The target was a peptidoglycan-binding domain-containing protein from Streptomyces.

Target sequence: MPGEGEEEAVTLSLGSSGPEVRELQRRLEAVWAYHGRINGRFDEEVQEAVARYQSWRYVQDDPEGVYGPTTRRLLEENTPEV

Starting antibody Fv, numbered sequentially along each chain: VH: QVQLQESGPGLVKPSETLSLTCTVSGFLYDYDHFHWVRQAPGKGLEWLGVINRSGRTAYNTPFTSRLTISVDTSKNQFSLKLSSVTAADTAVYYCARQPSIDDMHWGQGTLVTVSS VL: EIVLTQSPDFQSVTPKEKVTITCRASQSVLKYLHWYQQKPDQSPKLLIKHASTLASGIPSRFSGSGSGTDFTLTINSLEAEDAATYYCQQDFALPYTFGQGTKLEIK

Co-folded model of the target and the binder:
């Protein structure tokens, strides 16, 4: 099925890598959830930062520590200049 | 091996601005966070705020109207300005470097007294 | 703001005995609770990070436990040099906050 992969296929989790993870790291640092390198590697520190942010925002729709559609929407809204 | 040193006037008059500088020696990471914490004589520790290498800040709520934290990356310095001081602002002021979630390095602190 | 409440505020203890200090958070901080030791006229010194991990160079007689809202610092066999004020601190969420402190003195 073409058309839906851009938003739903870009769920990031432990082991993900690349430019989308680098953007996630910058956004998490901007909200003070992440203190590590901006290196494009979704490691345990990124996972903990996502979980911390999810706790702050009461996210229930995405798995803990998984950067899914709800977490992404909220974080992007919080960090428009990233 | 990173060392932090606070500097600035030890005496400030009421209603004036308290100004301190923290000089950091050693290598700094792009992701370092720098904090200011204070401790009034005989009292506990109070977090004031944080700044990162790009100059983004966050302040403790009571200080949002009076506190400015800034960074000068060319000198490896970050600074605190607290305006409109009163005797309640008398404290030892610490700067601290946080190179990771797991770690915090503190300066030795400098006493600032607010008195006429 | 997350309030950290320590117990007790003060304790006078005999060397070689076990000491327990507690910290209760007003809401969950997960594991992001740290313990500092501060001796007179010195900067705070990190003892325990993330509830239970001993900081570098800290003697094994210190330990920490807990998660969520209830945390404990334990000194197993107190030494004279452990007389100090102890603080818990959370960095789960801004503003970062400290407990009010627990002063330990040697009998």
């Amino acid at each position: 099925m073409p058309g839906e992969g851009e938003e739903e296929a870009v769920t990031l989790s432990l082991g993900s890598s690349g430019p989308e993870v680098r953007e996630l790291q910058r956004r998490l640092e901007a909200v003070w959830a992440y203190h590590g390198r901006i290196n494009g590697r979704f490691d345990e520190e990124v996972q903990e930062a996502v979980a911390r942010y999810q706790s702050w925002r009461y996210v229930q729709d995405d798995p803990e520590g998984v950067y899914g559609p709800t977490t992404r929407r909220l974080l992007e809204e919080n960090t428009p200049e990233v | 091996q990173v060392q932090l040193q606070e500097s600035g006037p030890g005496l400030v008059k009421p209603s004036e601005t308290l100004s301190l500088t923290c000089t950091v020696s050693g290598f700094l990471y792009d992701y370092d966070h720098f904090h200011w914490v204070r401790q009034a004589p005989g009292k506990g520790l109070e977090w004031l705020g944080v700044i990162n290498r790009s100059g983004r800040t966050a302040y403790n709520t009571p200080f949002t109207s009076r506190l400015t934290i800034s960074v000068d990356t060319s000198k490896n310095q970050f600074s605190l300005k607290l305006s409109s001081v009163t005797a309640a602002d008398t404290a030892v002021y610490y700067c601290a470097r946080q190179p990771s979630i797991d770690d915090m390095h503190w300066g030795q602190g400098t006493l600032v007294t607010v008195s006429s | 703001e997350i309030v950290l409440t320590q117990s007790p505020d003060f304790q006078s203890v005999t060397p070689k005995e076990k000491v327990t200090i507690t910290c209760r958070a007003s809401q969950s901080v997960l594991k992001y609770l740290h313990w500092y030791q501060q001796k007179p006229d010195q900067s705070p010194k990190l003892l325990i990070k993330h509830a239970s991990t001993l900081a570098s160079g800290i003697p094994s007689r210190f330990s920490g436990s807990g998660s969520g809202t209830d945390f404990t610092l334990t000194i197993n066999s107190l030494e004279a040099e452990d007389a100090a004020t102890y603080y818990c601190q959370q960095d789960f969420a801004l503003p970062y906050t400290f407990g009010q402190g627990t002063k330990l003195e040697i009998k």

All structures, and every gain, loss or tie described here, were estimated by computation rather than measured.

## Round 1: heavy I101S

Heavy I101S scored far above the starting design and became the baseline. In CDR-H3, isoleucine had packed against target His35; serine kept that contact and added a hydrogen bond to target Glu45, although light Tyr32 lost its bond to target Glu48. A polar side chain probably suited these polar surroundings better than a branched hydrocarbon.

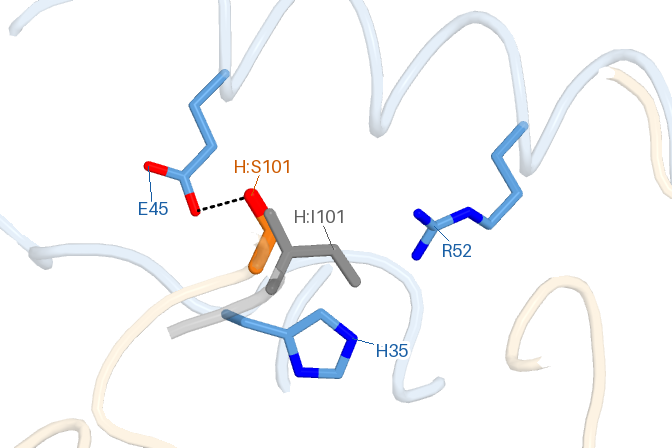
Heavy I101S, with the old side chain in gray, the new one in orange and target His35, Glu45 and Arg52 in blue. Dashes in these pictures mark polar contacts in a single prediction; some don't hold up in repeat predictions, and the text doesn't count them.

## Round 2: heavy Q98E

The CDR-H3 mutation heavy Q98E came out behind the baseline in the prediction. Glutamate lay against target His35 as glutamine had, but heavy Ser101 lost its contacts with target His35 and Glu45. Despite some new contacts elsewhere, extra negative charge may have been unfavorable in an already acidic loop.

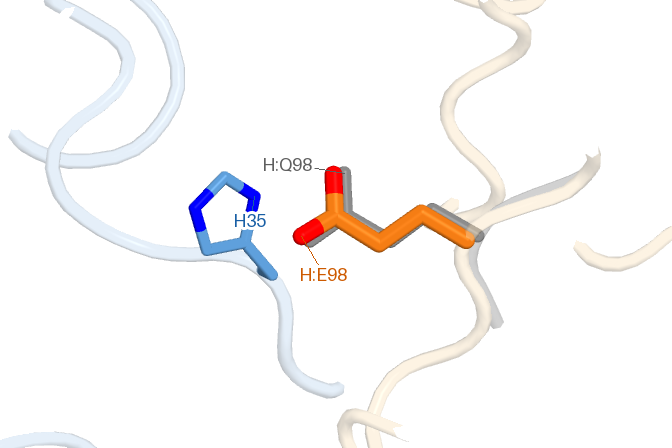
Heavy Q98E beside target His35.

## Round 3: heavy H33F

Heavy H33F, in CDR-H1, ranked worse than the baseline. Histidine had hydrogen-bonded to target Glu29 and His35. Phenylalanine preserved the packing against target Trp32 and His35 but, lacking ring nitrogens, made neither bond. An aromatic ring alone thus appeared insufficient.

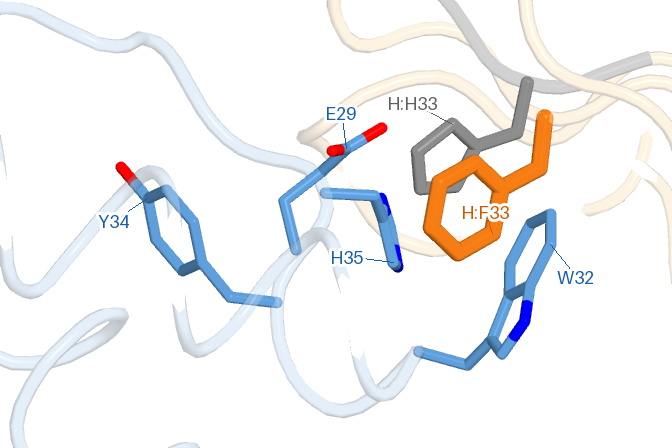
Heavy H33F among target Glu29, Trp32, Tyr34 and His35.

## Round 4: light F92W

By the score, light F92W was inferior to the baseline. The CDR-L3 phenylalanine had rested against Arg52, Ser55 and Trp56 of a target helix, with a backbone hydrogen bond to Trp56. Tryptophan engaged only target Arg52, through packing and a backbone hydrogen bond, suggesting that the larger ring fitted the helix less well.

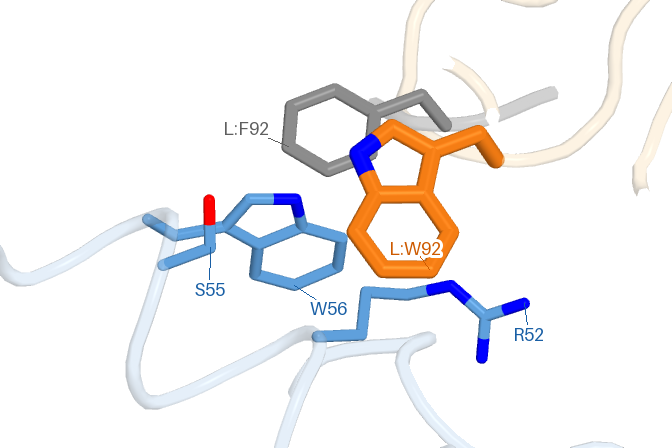
Light F92W with target Arg52, Ser55 and Trp56.

## Round 5: heavy H33N

Heavy H33N scored below the baseline. Asparagine retained the hydrogen bond to target His35 but gave up the bond to target Glu29 and all of histidine's packing. Together with the phenylalanine result, this implied that the position needed both a ring and polar atoms, which histidine combines.

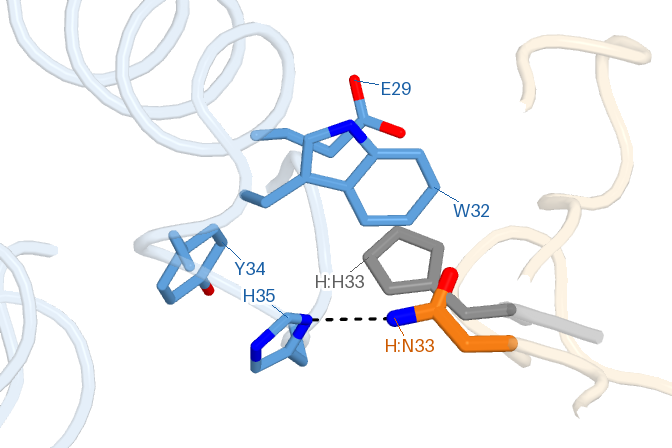
Heavy H33N with target Glu29, Trp32, Tyr34 and His35.

## Round 6: heavy T57W

With heavy T57W, the design fell far behind the baseline in the prediction. This CDR-H2 position only grazed target Trp32 before and after, and the sole loss was heavy Ser101's packing against target His35. The contacts did not explain so large a drop.

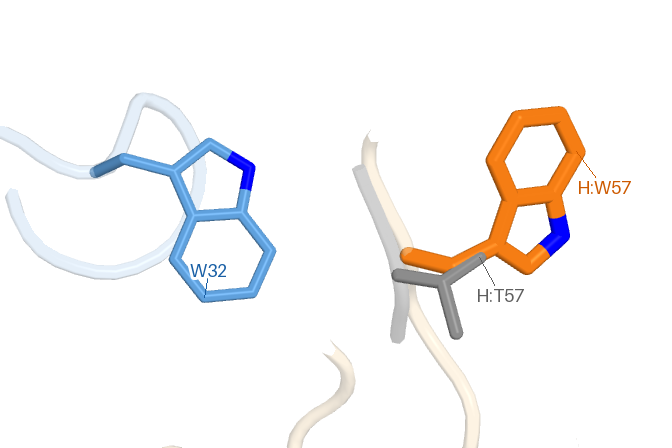
Heavy T57W near target Trp32.

## Round 7: heavy R56K

Heavy R56K, also in CDR-H2, was inferior to the baseline by the score. Lysine kept both the positive charge and the packing against target Ala30 and Trp32, so the contacts offered no explanation. Arginine's flat guanidinium group may have complemented the tryptophan ring better.

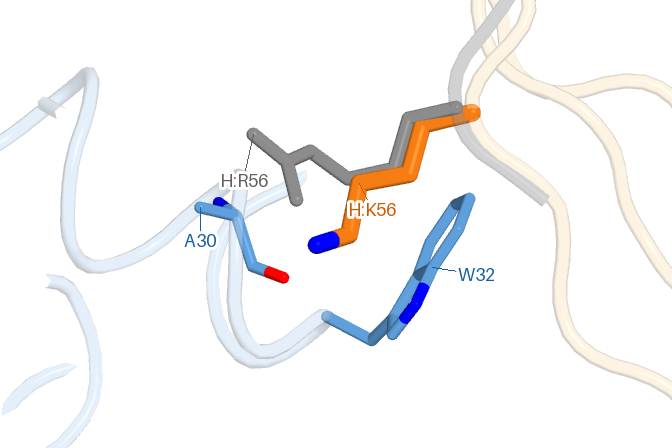
Heavy R56K next to target Ala30 and Trp32.

## Round 8: light F92L

The light F92L variant ranked worse than the baseline. Leucine still touched target Arg52 and kept the backbone hydrogen bond to target Trp56, but no longer packed against target Ser55 or Trp56. Tryptophan had lost the same packing, which pointed to phenylalanine's particular size and shape as the better match.

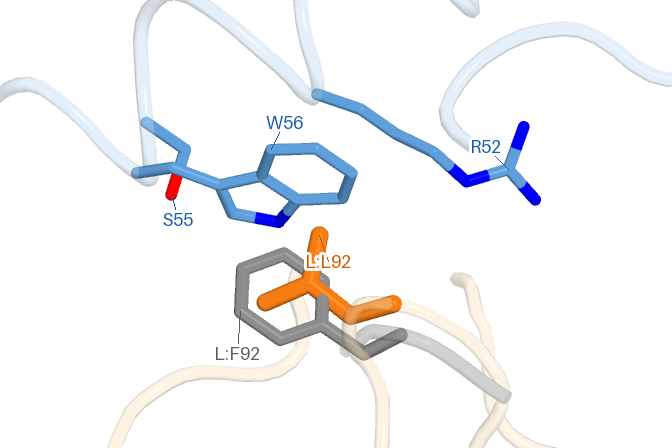
Light F92L alongside target Arg52, Ser55 and Trp56.

## Round 9: light L30Y

Light L30Y came out ahead in the prediction and joined heavy I101S in the baseline. The CDR-L1 leucine had scarcely reached target Ser55, whereas tyrosine formed a hydrogen bond with it. The longer, hydroxyl-tipped side chain probably helped by adding a polar contact without displacing others.

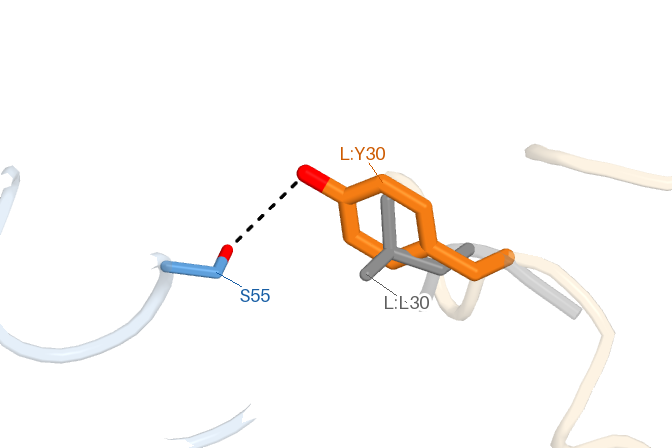
Light L30Y beside target Ser55.

## Round 10: heavy V50W

Heavy V50W scored far below the new baseline. Valine in CDR-H2 had sat against target Trp32; the replacement made no stable contact with the target, and the antibody adopted a different pose. There was probably too little room for so bulky a ring in the original arrangement.

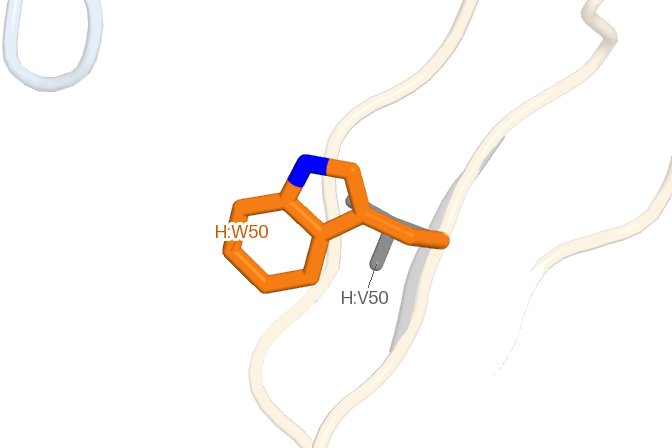
Heavy V50W, with the old binder laid onto the new pose and no target residue close enough to draw.

## Round 11: heavy D102S

Heavy D102S was superior by the score and was carried into the baseline. Neither residue at this CDR-H3 position contacted the target consistently, and neighboring heavy Ser101 lost its packing against target His35, so direct contacts did not account for the gain. Removing a negative charge may have eased longer-range repulsion from target Glu45 and Glu48.

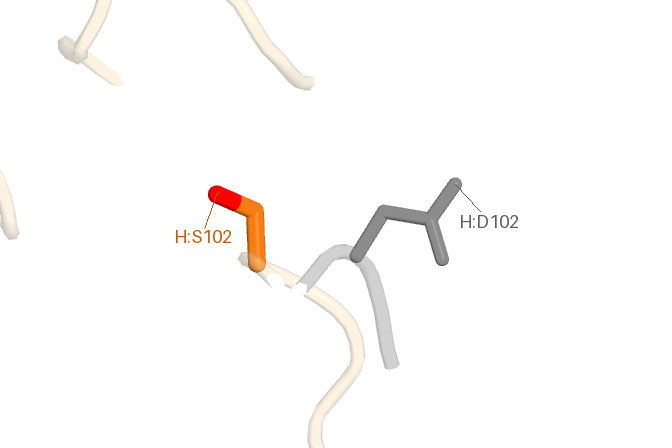
Heavy D102S, with no target residue near enough to be shown.

## Round 12: heavy Q98E

Repeated on the updated baseline, heavy Q98E ranked about level with it and was not kept. Glutamate still packed against target His35, with a backbone hydrogen bond replacing glutamine's bond. Heavy Tyr31 gained a backbone bond to the same histidine, while light Tyr96 lost its bond there. The removal of heavy Asp102 may have made a new charge more tolerable than in round 2, although the baselines also differed at light position 30.

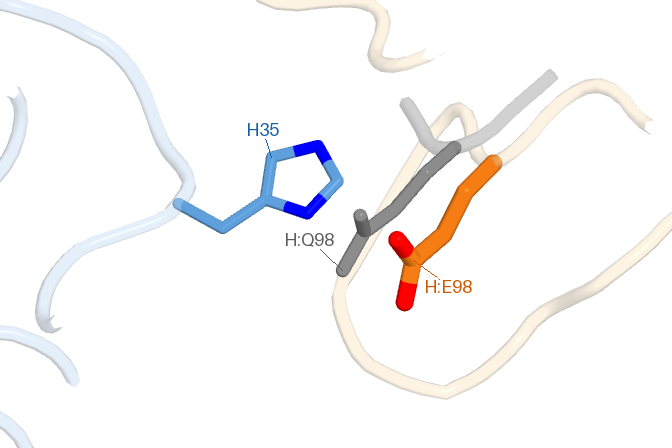
Heavy Q98E with target His35.

## Round 13: heavy S101R

Heavy S101R scored about the same as the baseline, and serine stayed. By this stage, serine only brushed target His35, Glu45 and Arg52. Arginine packed against target His35 and Arg52 but brought its positive charge close to the latter, and heavy His33 lost its hold on target Glu29. These effects may have cancelled. The tolerance for arginine suggested that polarity mattered more than small size in round 1.

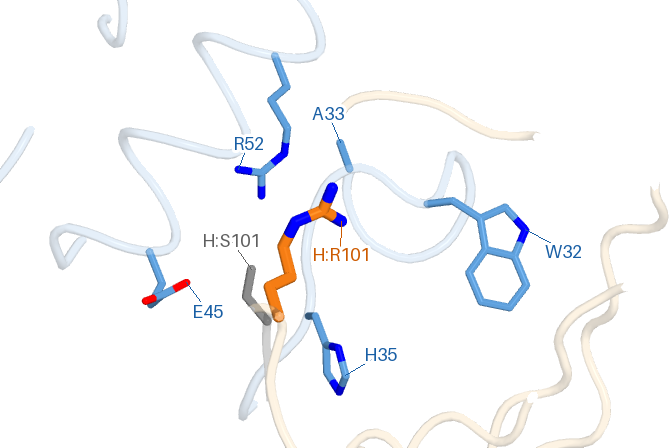
Heavy S101R among target Trp32, Ala33, His35, Glu45 and Arg52.

## Round 14: heavy N52H

The CDR-H2 mutation heavy N52H ranked far worse than the baseline. Like asparagine, histidine hydrogen-bonded to target Glu29, but its packing moved from target Trp32 onto that glutamate. Heavy His33 lost its own bond and packing with target Glu29. The new ring apparently crowded out this neighbor, and hydrogen bonds gained by heavy Arg56 and Ser101 did not compensate.

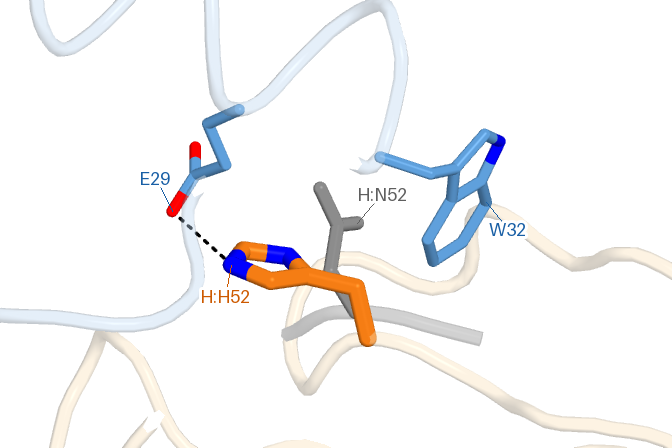
Heavy N52H beside target Glu29 and Trp32.

## Round 15: heavy T57S

Heavy T57S came out roughly even with the baseline in the prediction and was not adopted. Serine, like threonine, made only marginal contact with target Trp32. Given the tryptophan result, the position seemed to tolerate losing a methyl group but not gaining a large ring.

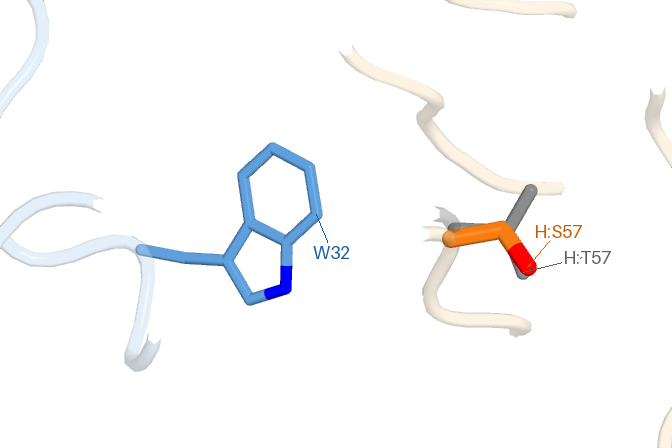
Heavy T57S near target Trp32.

## Final design

The best design, from round 11, combined heavy I101S/D102S with light L30Y. It ranked far better than the start, and its interface was predicted with confidence.

Final sequence: VH: QVQLQESGPGLVKPSETLSLTCTVSGFLYDYDHFHWVRQAPGKGLEWLGVINRSGRTAYNTPFTSRLTISVDTSKNQFSLKLSSVTAADTAVYYCARQPSSSDMHWGQGTLVTVSS VL: EIVLTQSPDFQSVTPKEKVTITCRASQSVYKYLHWYQQKPDQSPKLLIKHASTLASGIPSRFSGSGSGTDFTLTINSLEAEDAATYYCQQDFALPYTFGQGTKLEIK

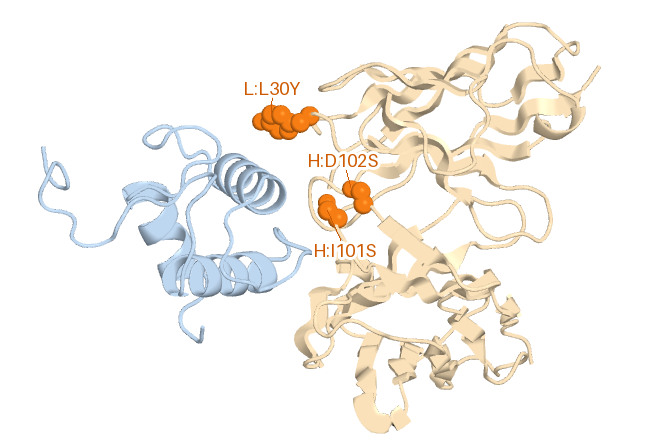
The whole final complex, with the target in pale blue, the binder in pale orange and side chains that differ from the start as orange spheres.

Around the target's Trp32 and His35 loop and nearby Glu29, the predictions favored close packing combined with hydrogen bonds. This meant a polar ring at heavy His33, a compact amide at heavy Asn52, a small hydrophobe at heavy Val50 and arginine over lysine at heavy position 56. Heavy Ala58 and light Leu94 also bordered target Trp32, heavy Gln98 and light Tyr96 bonded to target His35, and heavy Tyr31 covered target Gly36 and Arg37.

Along the target helix, the preferred residues were light Phe92 against target Arg52 and Trp56, and light Tyr30 reaching target Ser55. Light Lys31 and Tyr32, which were never varied, paired with target Glu48. In CDR-H3, the predictions favored a polar residue at heavy 101 and neutral serine over aspartate at heavy 102. They disfavored larger rings at heavy 50, 52 and 57, lost packing against target Trp56, and a build-up of negative charge in CDR-H3.